User: A protein surface that mixes charged and oily side chains poses a chemical problem: a binder must cover the oily ones without stranding a charge away from water. Here the target is a BON domain-containing protein from Chitinophagaceae, possibly just one domain, and the binder is a nanobody.

Target sequence: MSSSDFDKHSEELQEKVRLSREAFEIATQLGMKLRTRFQIADLNVAATIQQELVITGRIKSETEREEIMQFLYTEMPGWHINLNLSSVQE

Starting nanobody: QVQLQESGGGLVQAGGSLRLSCAAAGRPLSYYNVGWFRQAPGKEREFVGTMRQENDRTYYADSVKGRFIISRDNAKNTVYLQMNSLKPEDTAVYYCAATRSLLAGESSYSYWGQGTQVTVSS

Folding the sequences together gives this model.
Amino acid sequence: MSSSDFDKHSEELQEKVRLSREAFEIATQLGMKLRTRFQIADLNVAATIQQELVITGRIKSETEREEIMQFLYTEMPGWHINLNLSSVQE
Amino acid sequence: QVQLQESGGGLVQAGGSLRLSCAAAGRPLSYYNVGWFRQAPGKEREFVGTMRQENDRTYYADSVKGRFIISRDNAKNTVYLQMNSLKPEDTAVYYCAATRSLLAGESSYSYWGQGTQVTVSS
């Protein structure tokens, strides 16, 4: 492996680390905002470097699911959103 | 406590280009993530693009991707929106905004300019 090839691989790894840190921070900030605006039990927010969101948890009604999805479209334009919320009947 | 002022709007023909400026006072813009938003008559304000303060990484709405470019001049404490290949659908009041948040929604932005009108004629 040439020195130039090694440097290129190192830069790619550094960029992936940078993107992963951004994705983690996005998931953290979004999770805090979701907890402030909605009542979601066992909320988990994960974000990937491919701009994918996976959100899991439990909500009180399907009406809230629609509100959460609209909020996510507003906050995360251009992201692919996988919203996996289950409804707690009552 | 940053104050933002947009400029550079105007009338332009379809296919043309225009560069908007967002000049800041009070604090360095390099301290914030800076976003551009726009609002057409009778529509909700929508996200155009953002630039991260940490690494100058940019993200754009699909409707403008490849046509609009955000850039920064820290010496002038100014962020720019270069708009190319303009379409009548791009007609709107354009706003710049600043936040410490990484989220793109307008509710995540704390500081806003007054807006500058862009009109694209066919």
């Amino acid at each position: 492996m040439s020195s130039s090839d090694f440097d290129k691989h190192s830069e790619e790894l550094q960029e992936k680390v940078r993107l992963s840190r951004e994705a983690f921070e996005i998931a953290t900030q979004l999770g805090m905002k979701l907890r402030t605006r909605f009542q979601i039990a066992d909320l988990n927010v994960a974000a990937t470097i491919q701009q994918e969101l996976v959100i899991t948890g439990r909500i009180k009604s399907e009406t809230e699911r629609e509100e959460i999805m609209q909020f996510l479209y507003t906050e995360m334009p251009g992201w692919h959103i996988n919203l996996n919320l289950s409804s707690v009947q009552e | 406590q940053v104050q933002l002022q947009e400029s550079g709007g105007g009338l332009v023909q379809a296919g043309g280009s225009l560069r908007l400026s967002c000049a800041a006072a009070g604090r360095p813009l390099s301290y914030y993530n800076v976003g551009w938003f726009r609002q057409a008559p009778g529509k909700e304000r929508e996200f155009v693009g953002t630039m991260r303060q940490e690494n100058d990484r940019t993200y754009y709405a699909d409707s403008v991707k490849g046509r609009f470019i955000i850039s920064r001049d820290n010496a002038k404490n100014t962020v720019y929106l270069q708009m190319n290949s303009l379409k009548p659908e791009d007609t709107a009041v354009y706003y710049c905004a600043a936040t410490r948040s990484l989220l793109a929604g307008e509710s995540s932005y704390s500081y806003w300019g007054q807006g500058t009108q862009v009109t694209v004629s066919s």

How should I read the comparisons?

Reply: Every structure and every gain or loss in binding is a computed prediction, unconfirmed by measurement. Each mutant is compared with the parent sequence, the best design up to that point. Substitutions are always in the nanobody, and numbering runs sequentially along each chain, not by an antibody scheme. The starting design has no reliably modelled position on the target.

User: Would N55R, in CDR2, be a step backward for this binder?

Reply: No, the prediction is more like standing still. R55 lies against the target's helical E15 and R18, forming a salt bridge with E15. It also brings its positive charge near R18, which may cancel the benefit. The parent sequence stays.

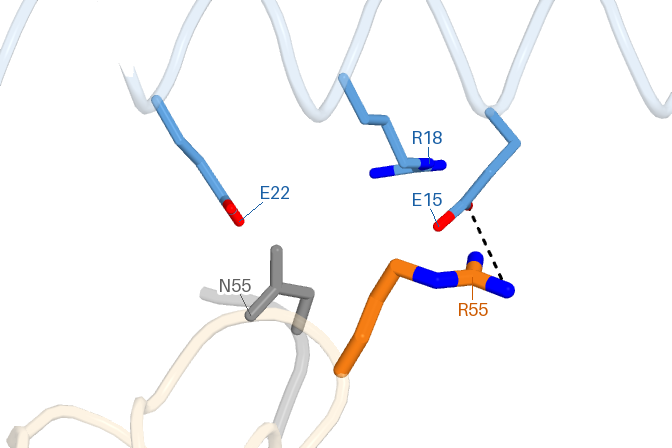
N55R near target E15, R18 and E22, with the old side chain gray, the new one orange and target residues blue. Only one of the repeated predictions is pictured each time, with dashes for its possible hydrogen bonds; only those that persist from model to model count as bonds in the text.

User: Might the N55P variant be expected to bind the target more poorly?

Reply: No, binding should be similar. Proline restricts the backbone, but neither version settles into a dependable placement, so there are no contacts to interpret. N55 remains.

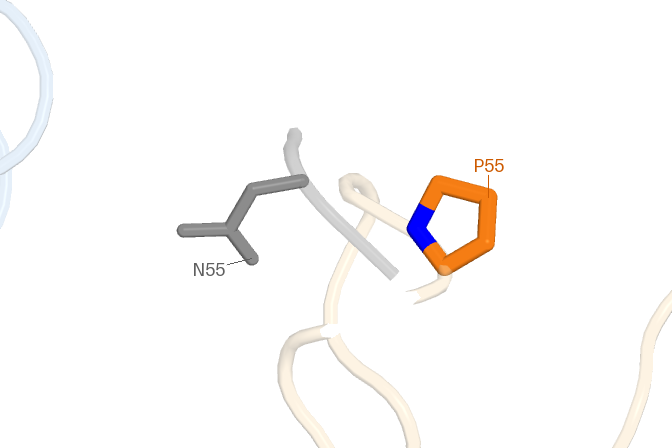
N55P, with the old binder laid onto the new pose and no target residue close enough to draw.

User: Would you expect Y59K, also in CDR2, to loosen the binder's hold?

Reply: Yes, the predicted hold loosens. A flexible, charged chain replaces an aromatic ring, but with both placements uncertain, contacts cannot explain the decline. Lysine is rejected.

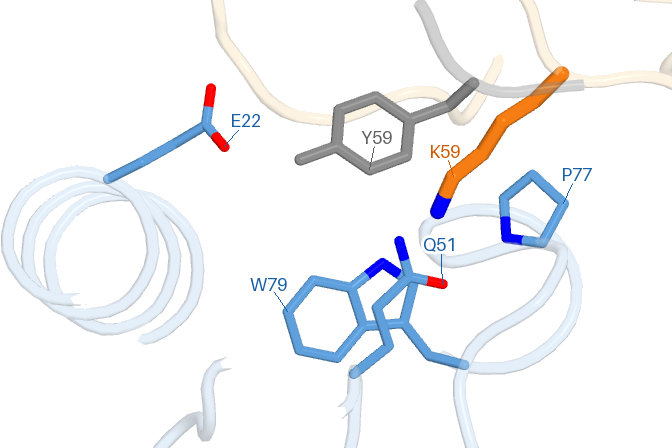
Y59K with target E22, Q51, P77 and W79.

User: Consider Y59W. Does it raise, lower, or preserve binding?

Reply: It raises predicted binding. The nanobody now adopts a defined position, with W59 resting against Q51 on a target strand and hydrogen bonding to the backbone of the target's loop residue P77. Tryptophan's broad ring and NH donor plausibly offer an anchor that lysine cannot. This mutant becomes the parent sequence.

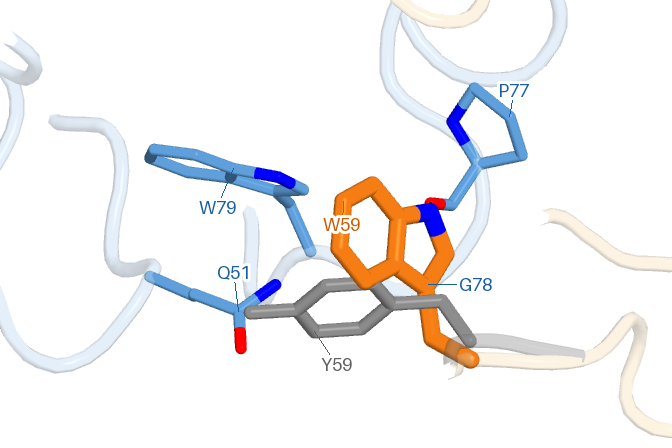
Y59W by target Q51, P77, G78 and W79, with the old binder laid onto the new pose.

User: Describe the change in predicted affinity resulting from L103M, in CDR3.

Reply: Predicted affinity holds steady. L103 lies against Q29, L30 and K33 on a target helix, whereas M103 meets the target's I26 and M76 in a different binding pose. Both oily side chains seem to find suitable partners, and leucine is retained.

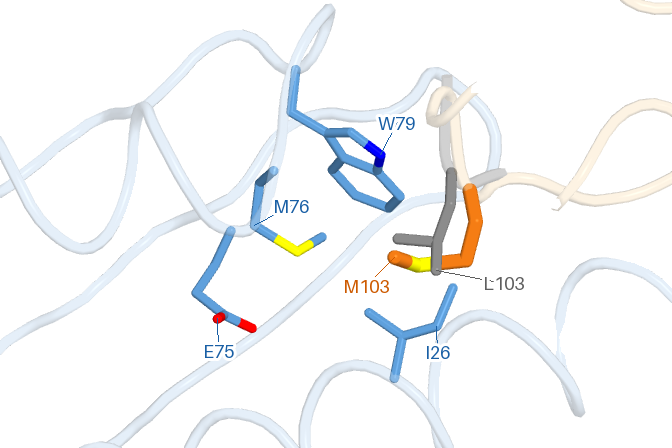
L103M by target I26, E75, M76 and W79, with the old binder laid onto the new pose.

User: Does L102T, next door, hurt binding?

Reply: Yes, it hurts predicted binding badly. L102 covers the target's helical E25 and I26, and with threonine the nanobody loses its defined placement. A short, polar side chain probably makes a poor cover for that surface. The mutant is discarded.

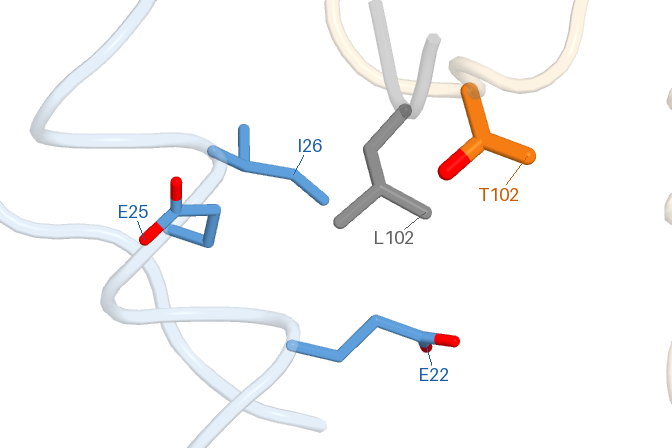
L102T laid onto the earlier design's pose, by target E22, E25 and I26.

User: Would L102P be a step backward?

Reply: No, it is a predicted step forward. P102 touches the target's Q29 in place of E25 and I26. Meanwhile, nanobody L103 loses contact with target L30, and nanobody S108 loses its hydrogen bond to target K33. These contacts do not explain the gain. Perhaps proline holds CDR3 in a useful shape while staying nonpolar, which threonine would not do. P102 joins the parent sequence.

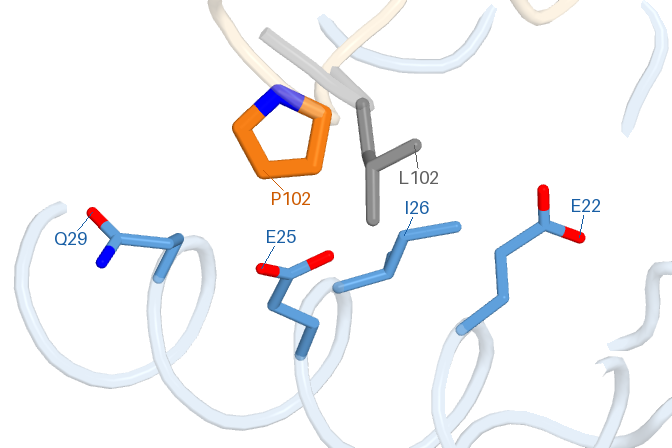
L102P with target E22, E25, I26 and Q29.

User: Might the A104F variant, also in CDR3, be expected to bind more poorly?

Reply: No, it should bind better. A104 makes a backbone-to-backbone hydrogen bond with target E75 and touches P77. Phenylalanine keeps both and extends to the target loop's M76 and W79, probably burying oily surface that a methyl group cannot reach.

Elsewhere, nanobody L103 regains target L30, and S108 hydrogen bonds to target K33 and E75. Nanobody R57 gives up a hydrogen bond to the target's I49 backbone, and W59 loses contact with target W79. F104 is carried forward.

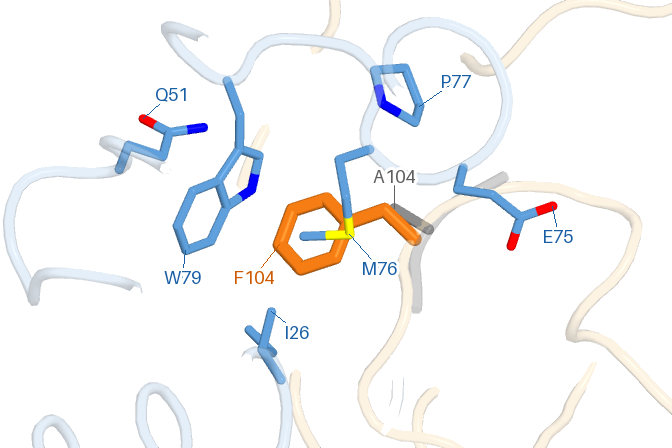
A104F with target I26, Q51, E75, M76, P77 and W79.

User: Would you expect E54I, in CDR2, to loosen the hold?

Reply: No, the modelled hold is about the same. E54 lies against target R18 and forms a salt bridge with R21. Isoleucine trades that bridge for contact with L19 and E22, while keeping R18. Nanobody N55 gains a hydrogen bond to target E15, but nanobody R52 loses its packing against target E22. The exchanges seem to balance, and E54 stays.

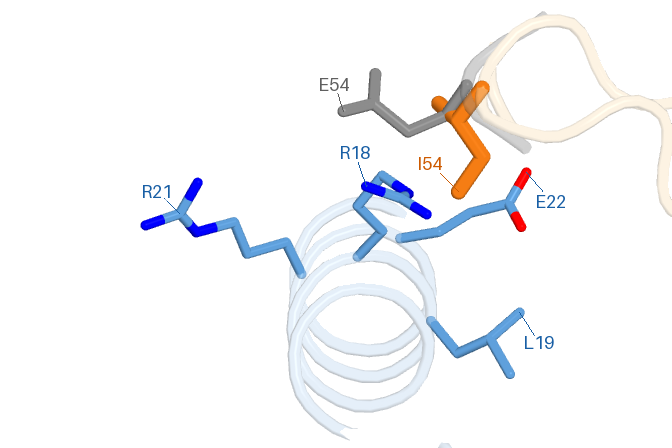
E54I with target R18, L19, R21 and E22.

User: Consider R52F, in the same loop. Does it raise, lower, or preserve binding?

Reply: It lowers predicted binding sharply. R52 lies against the target's helical E22 and forms a salt bridge with it. Phenylalanine has no charge to offer that carboxylate, which may be why the mutant has no reliable placement. Arginine is kept.

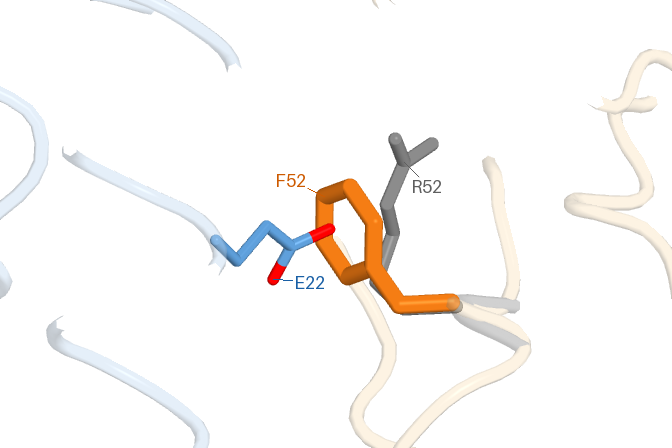
R52F laid onto the earlier design's pose, by target E22.

User: Describe the change in predicted affinity resulting from G105T, in CDR3.

Reply: Predicted affinity falls steeply. G105 makes a backbone-to-backbone hydrogen bond with target E75, and with threonine the docking becomes uncertain. Glycine allows close approach and unusual backbone angles, so a branched side chain may crowd the target or distort the loop. G105 remains.

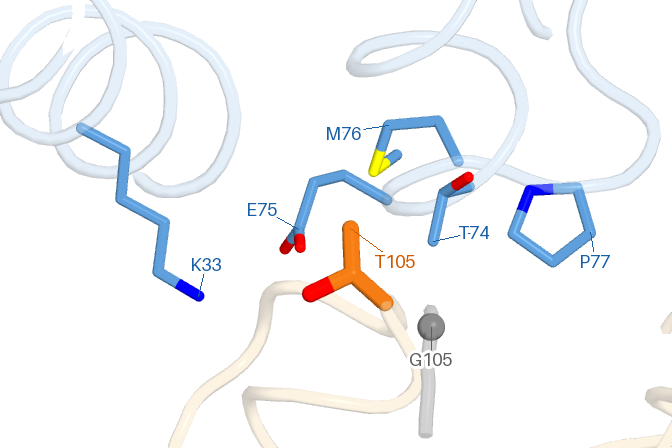
G105T laid onto the earlier design's pose, by target K33, T74, E75, M76 and P77.

User: Does N55Y hurt binding?

Reply: No, it is predicted to help. In this parent sequence, N55 touches only target R18. Tyrosine spreads across the helix to L19 and E22 as well and hydrogen bonds to E22, although nanobody E54 loses its contact with R18. The ring may supply more surface than proline without arginine's charge repulsion, though those were tried in a different background. Y55 is adopted.

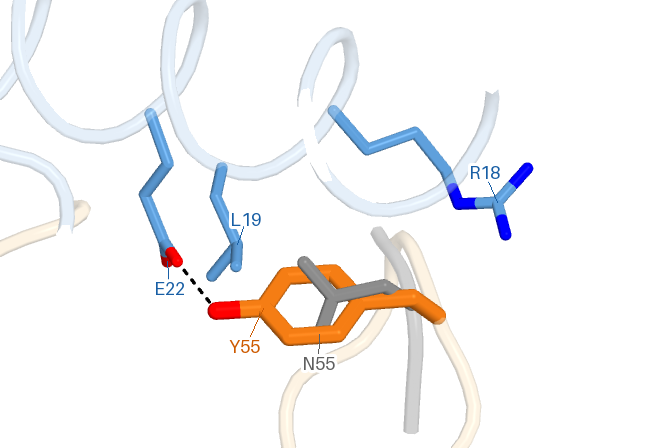
N55Y with target R18, L19 and E22.

User: Would W59Y in CDR2 together with S107P in CDR3 be a step backward?

Reply: No, the pair is a predicted step forward. The restored Y59 keeps tryptophan's contact with target Q51 and adds a hydrogen bond to E22. P107 gives up serine's hydrogen bond to target E75 and instead nestles against T74 and E75, possibly stiffening the loop too.

Neither substitution can take the credit alone. Tryptophan outdid tyrosine in the starting design, so either the preference depends on context or proline carries the gain. Both enter the parent sequence.

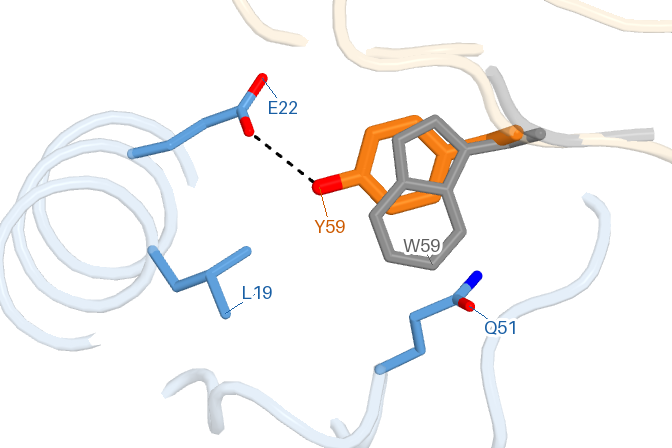
W59Y with target L19, E22 and Q51.

User: Might the F104A variant be expected to bind more poorly?

Reply: Yes, much poorer binding is expected. Alanine preserves the backbone hydrogen bond to target E75 and the contact with P77, but no longer reaches M76 or W79. This reversal supports the inference that the ring's coverage of the target loop matters. F104 stays.

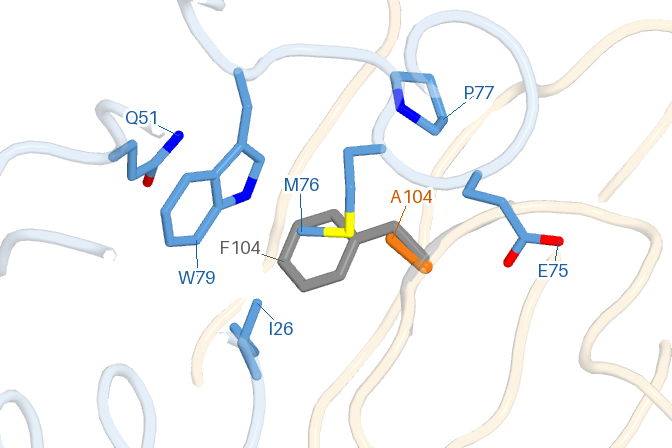
F104A with target I26, Q51, E75, M76, P77 and W79.

User: Would you expect R52M with R57Y, both in CDR2, to loosen the hold?

Reply: Yes, the predicted hold loosens greatly. In the parent sequence, R52 pairs with target E22, while R57 forms a salt bridge with target E15 and rests against L19. The mutant removes both charges and cannot be placed with confidence. Losing R52 might suffice, given R52F, so the cost of R57Y itself is unknown. Both arginines remain.

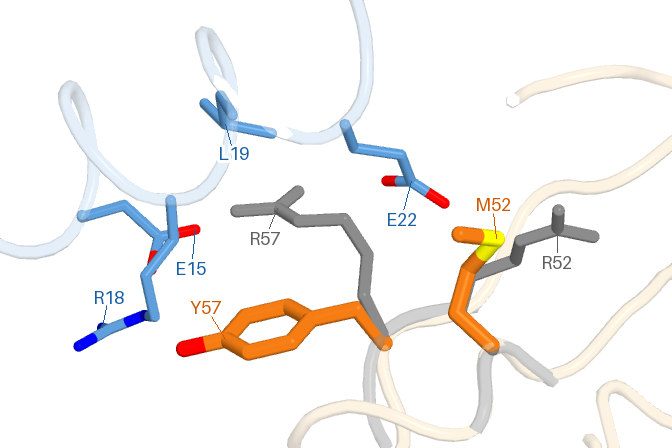
R52M and R57Y laid onto the earlier design's pose, by target E15, R18, L19 and E22.

User: Consider Q53K, in CDR2. Does it raise, lower, or preserve binding?

Reply: It roughly preserves predicted binding. Neither glutamine nor lysine touches the target consistently, so the added charge apparently finds no partner. The parent sequence is unchanged.

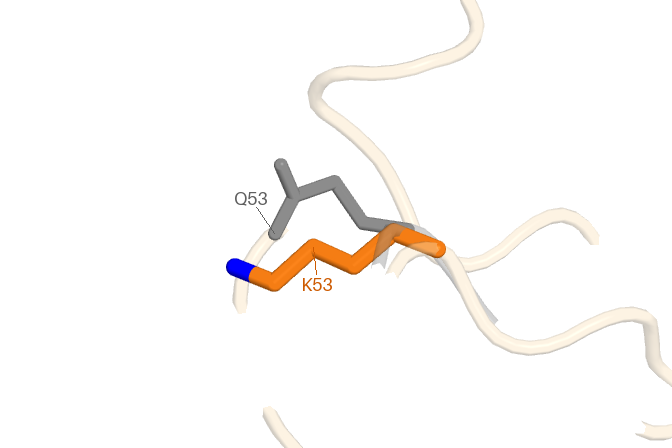
Q53K, with no target residue close enough to draw.

User: Describe the change in predicted affinity resulting from Y59F in CDR2 plus S101H in CDR3.

Reply: Predicted affinity drops a long way. In the parent sequence, Y59 hydrogen bonds to target E22 and leans on Q51, while S101 only grazes target Q29. The mutant has no well-defined position. Phenylalanine lacks the hydrogen-bonding hydroxyl, and histidine may crowd the helix, but the two effects cannot be separated. Neither substitution is kept.

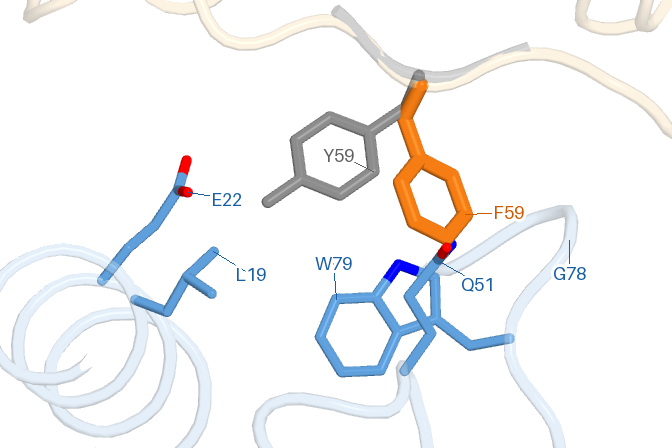
Y59F laid onto the earlier design's pose, by target L19, E22, Q51, G78 and W79.

User: Does S110D, in CDR3, hurt binding?

Reply: No, predicted binding is essentially unchanged. Serine and aspartate both lack any lasting contact with the target, which probably explains the tolerance. S110 stays.

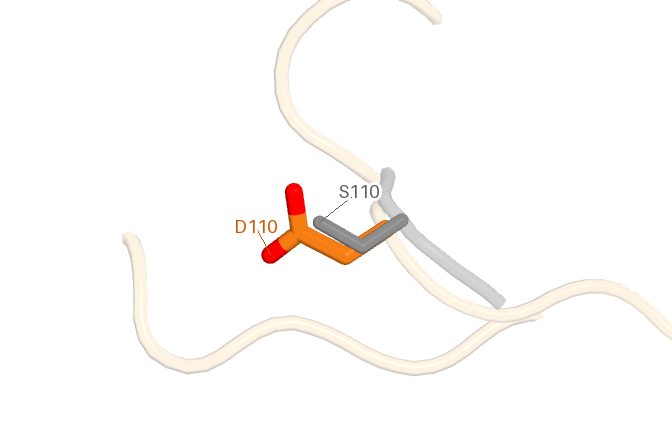
S110D, with no target residue close enough to draw.

User: Which design comes out best overall?

Reply: It is the one carrying N55Y, L102P, A104F and S107P, with position 59 back at its original tyrosine. It is predicted to bind far better than the start, with a confidently modelled interface.

Final nanobody: QVQLQESGGGLVQAGGSLRLSCAAAGRPLSYYNVGWFRQAPGKEREFVGTMRQEYDRTYYADSVKGRFIISRDNAKNTVYLQMNSLKPEDTAVYYCAATRSPLFGEPSYSYWGQGTQVTVSS

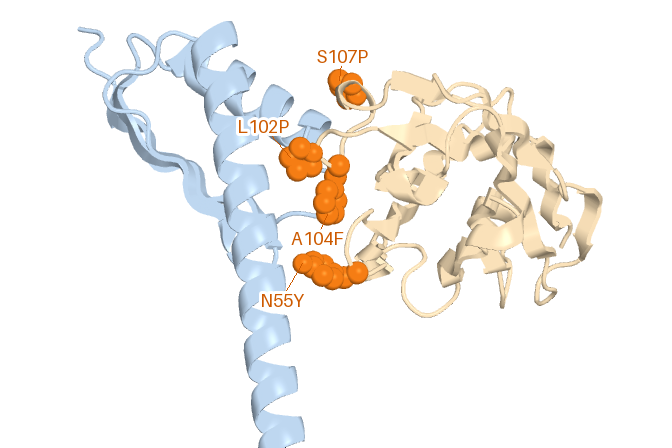
The final complex, with the target pale blue, the binder pale orange and side chains that differ from the start as orange spheres.

User: What does this target want from a binder?

Reply: The predictions favor charged and polar partners from CDR2 along the target's charged helix. Nanobody R52 pairs with target E22, R57 with E15, and E54 with R21, although that last bridge appears replaceable. Tyrosine suits position 55, where it finally rests on target R18. Position 59, beside target Q51, seems to want an aromatic ring that can donate a hydrogen bond.

From CDR3, they favor nonpolar coverage and a well-shaped backbone. Nanobody P102 and L103 together cover the target helix from E25 to K33, and F104 covers target M76, P77 and W79, with framework F47 also touching P77. The backbones of F104 and G105 hydrogen bond to target E75. Nanobody P107 sits against target T74 and E75, and S108 hydrogen bonds to target K33 and E75.

The predictions argue against removing the charge at nanobody position 52, putting lysine at 59 or threonine at 102, shrinking F104, or replacing G105 with a branched residue. They also disfavor combining Y59F with S101H, and show no reward for adding charge at 53 or 110, which make no persistent contact with the target.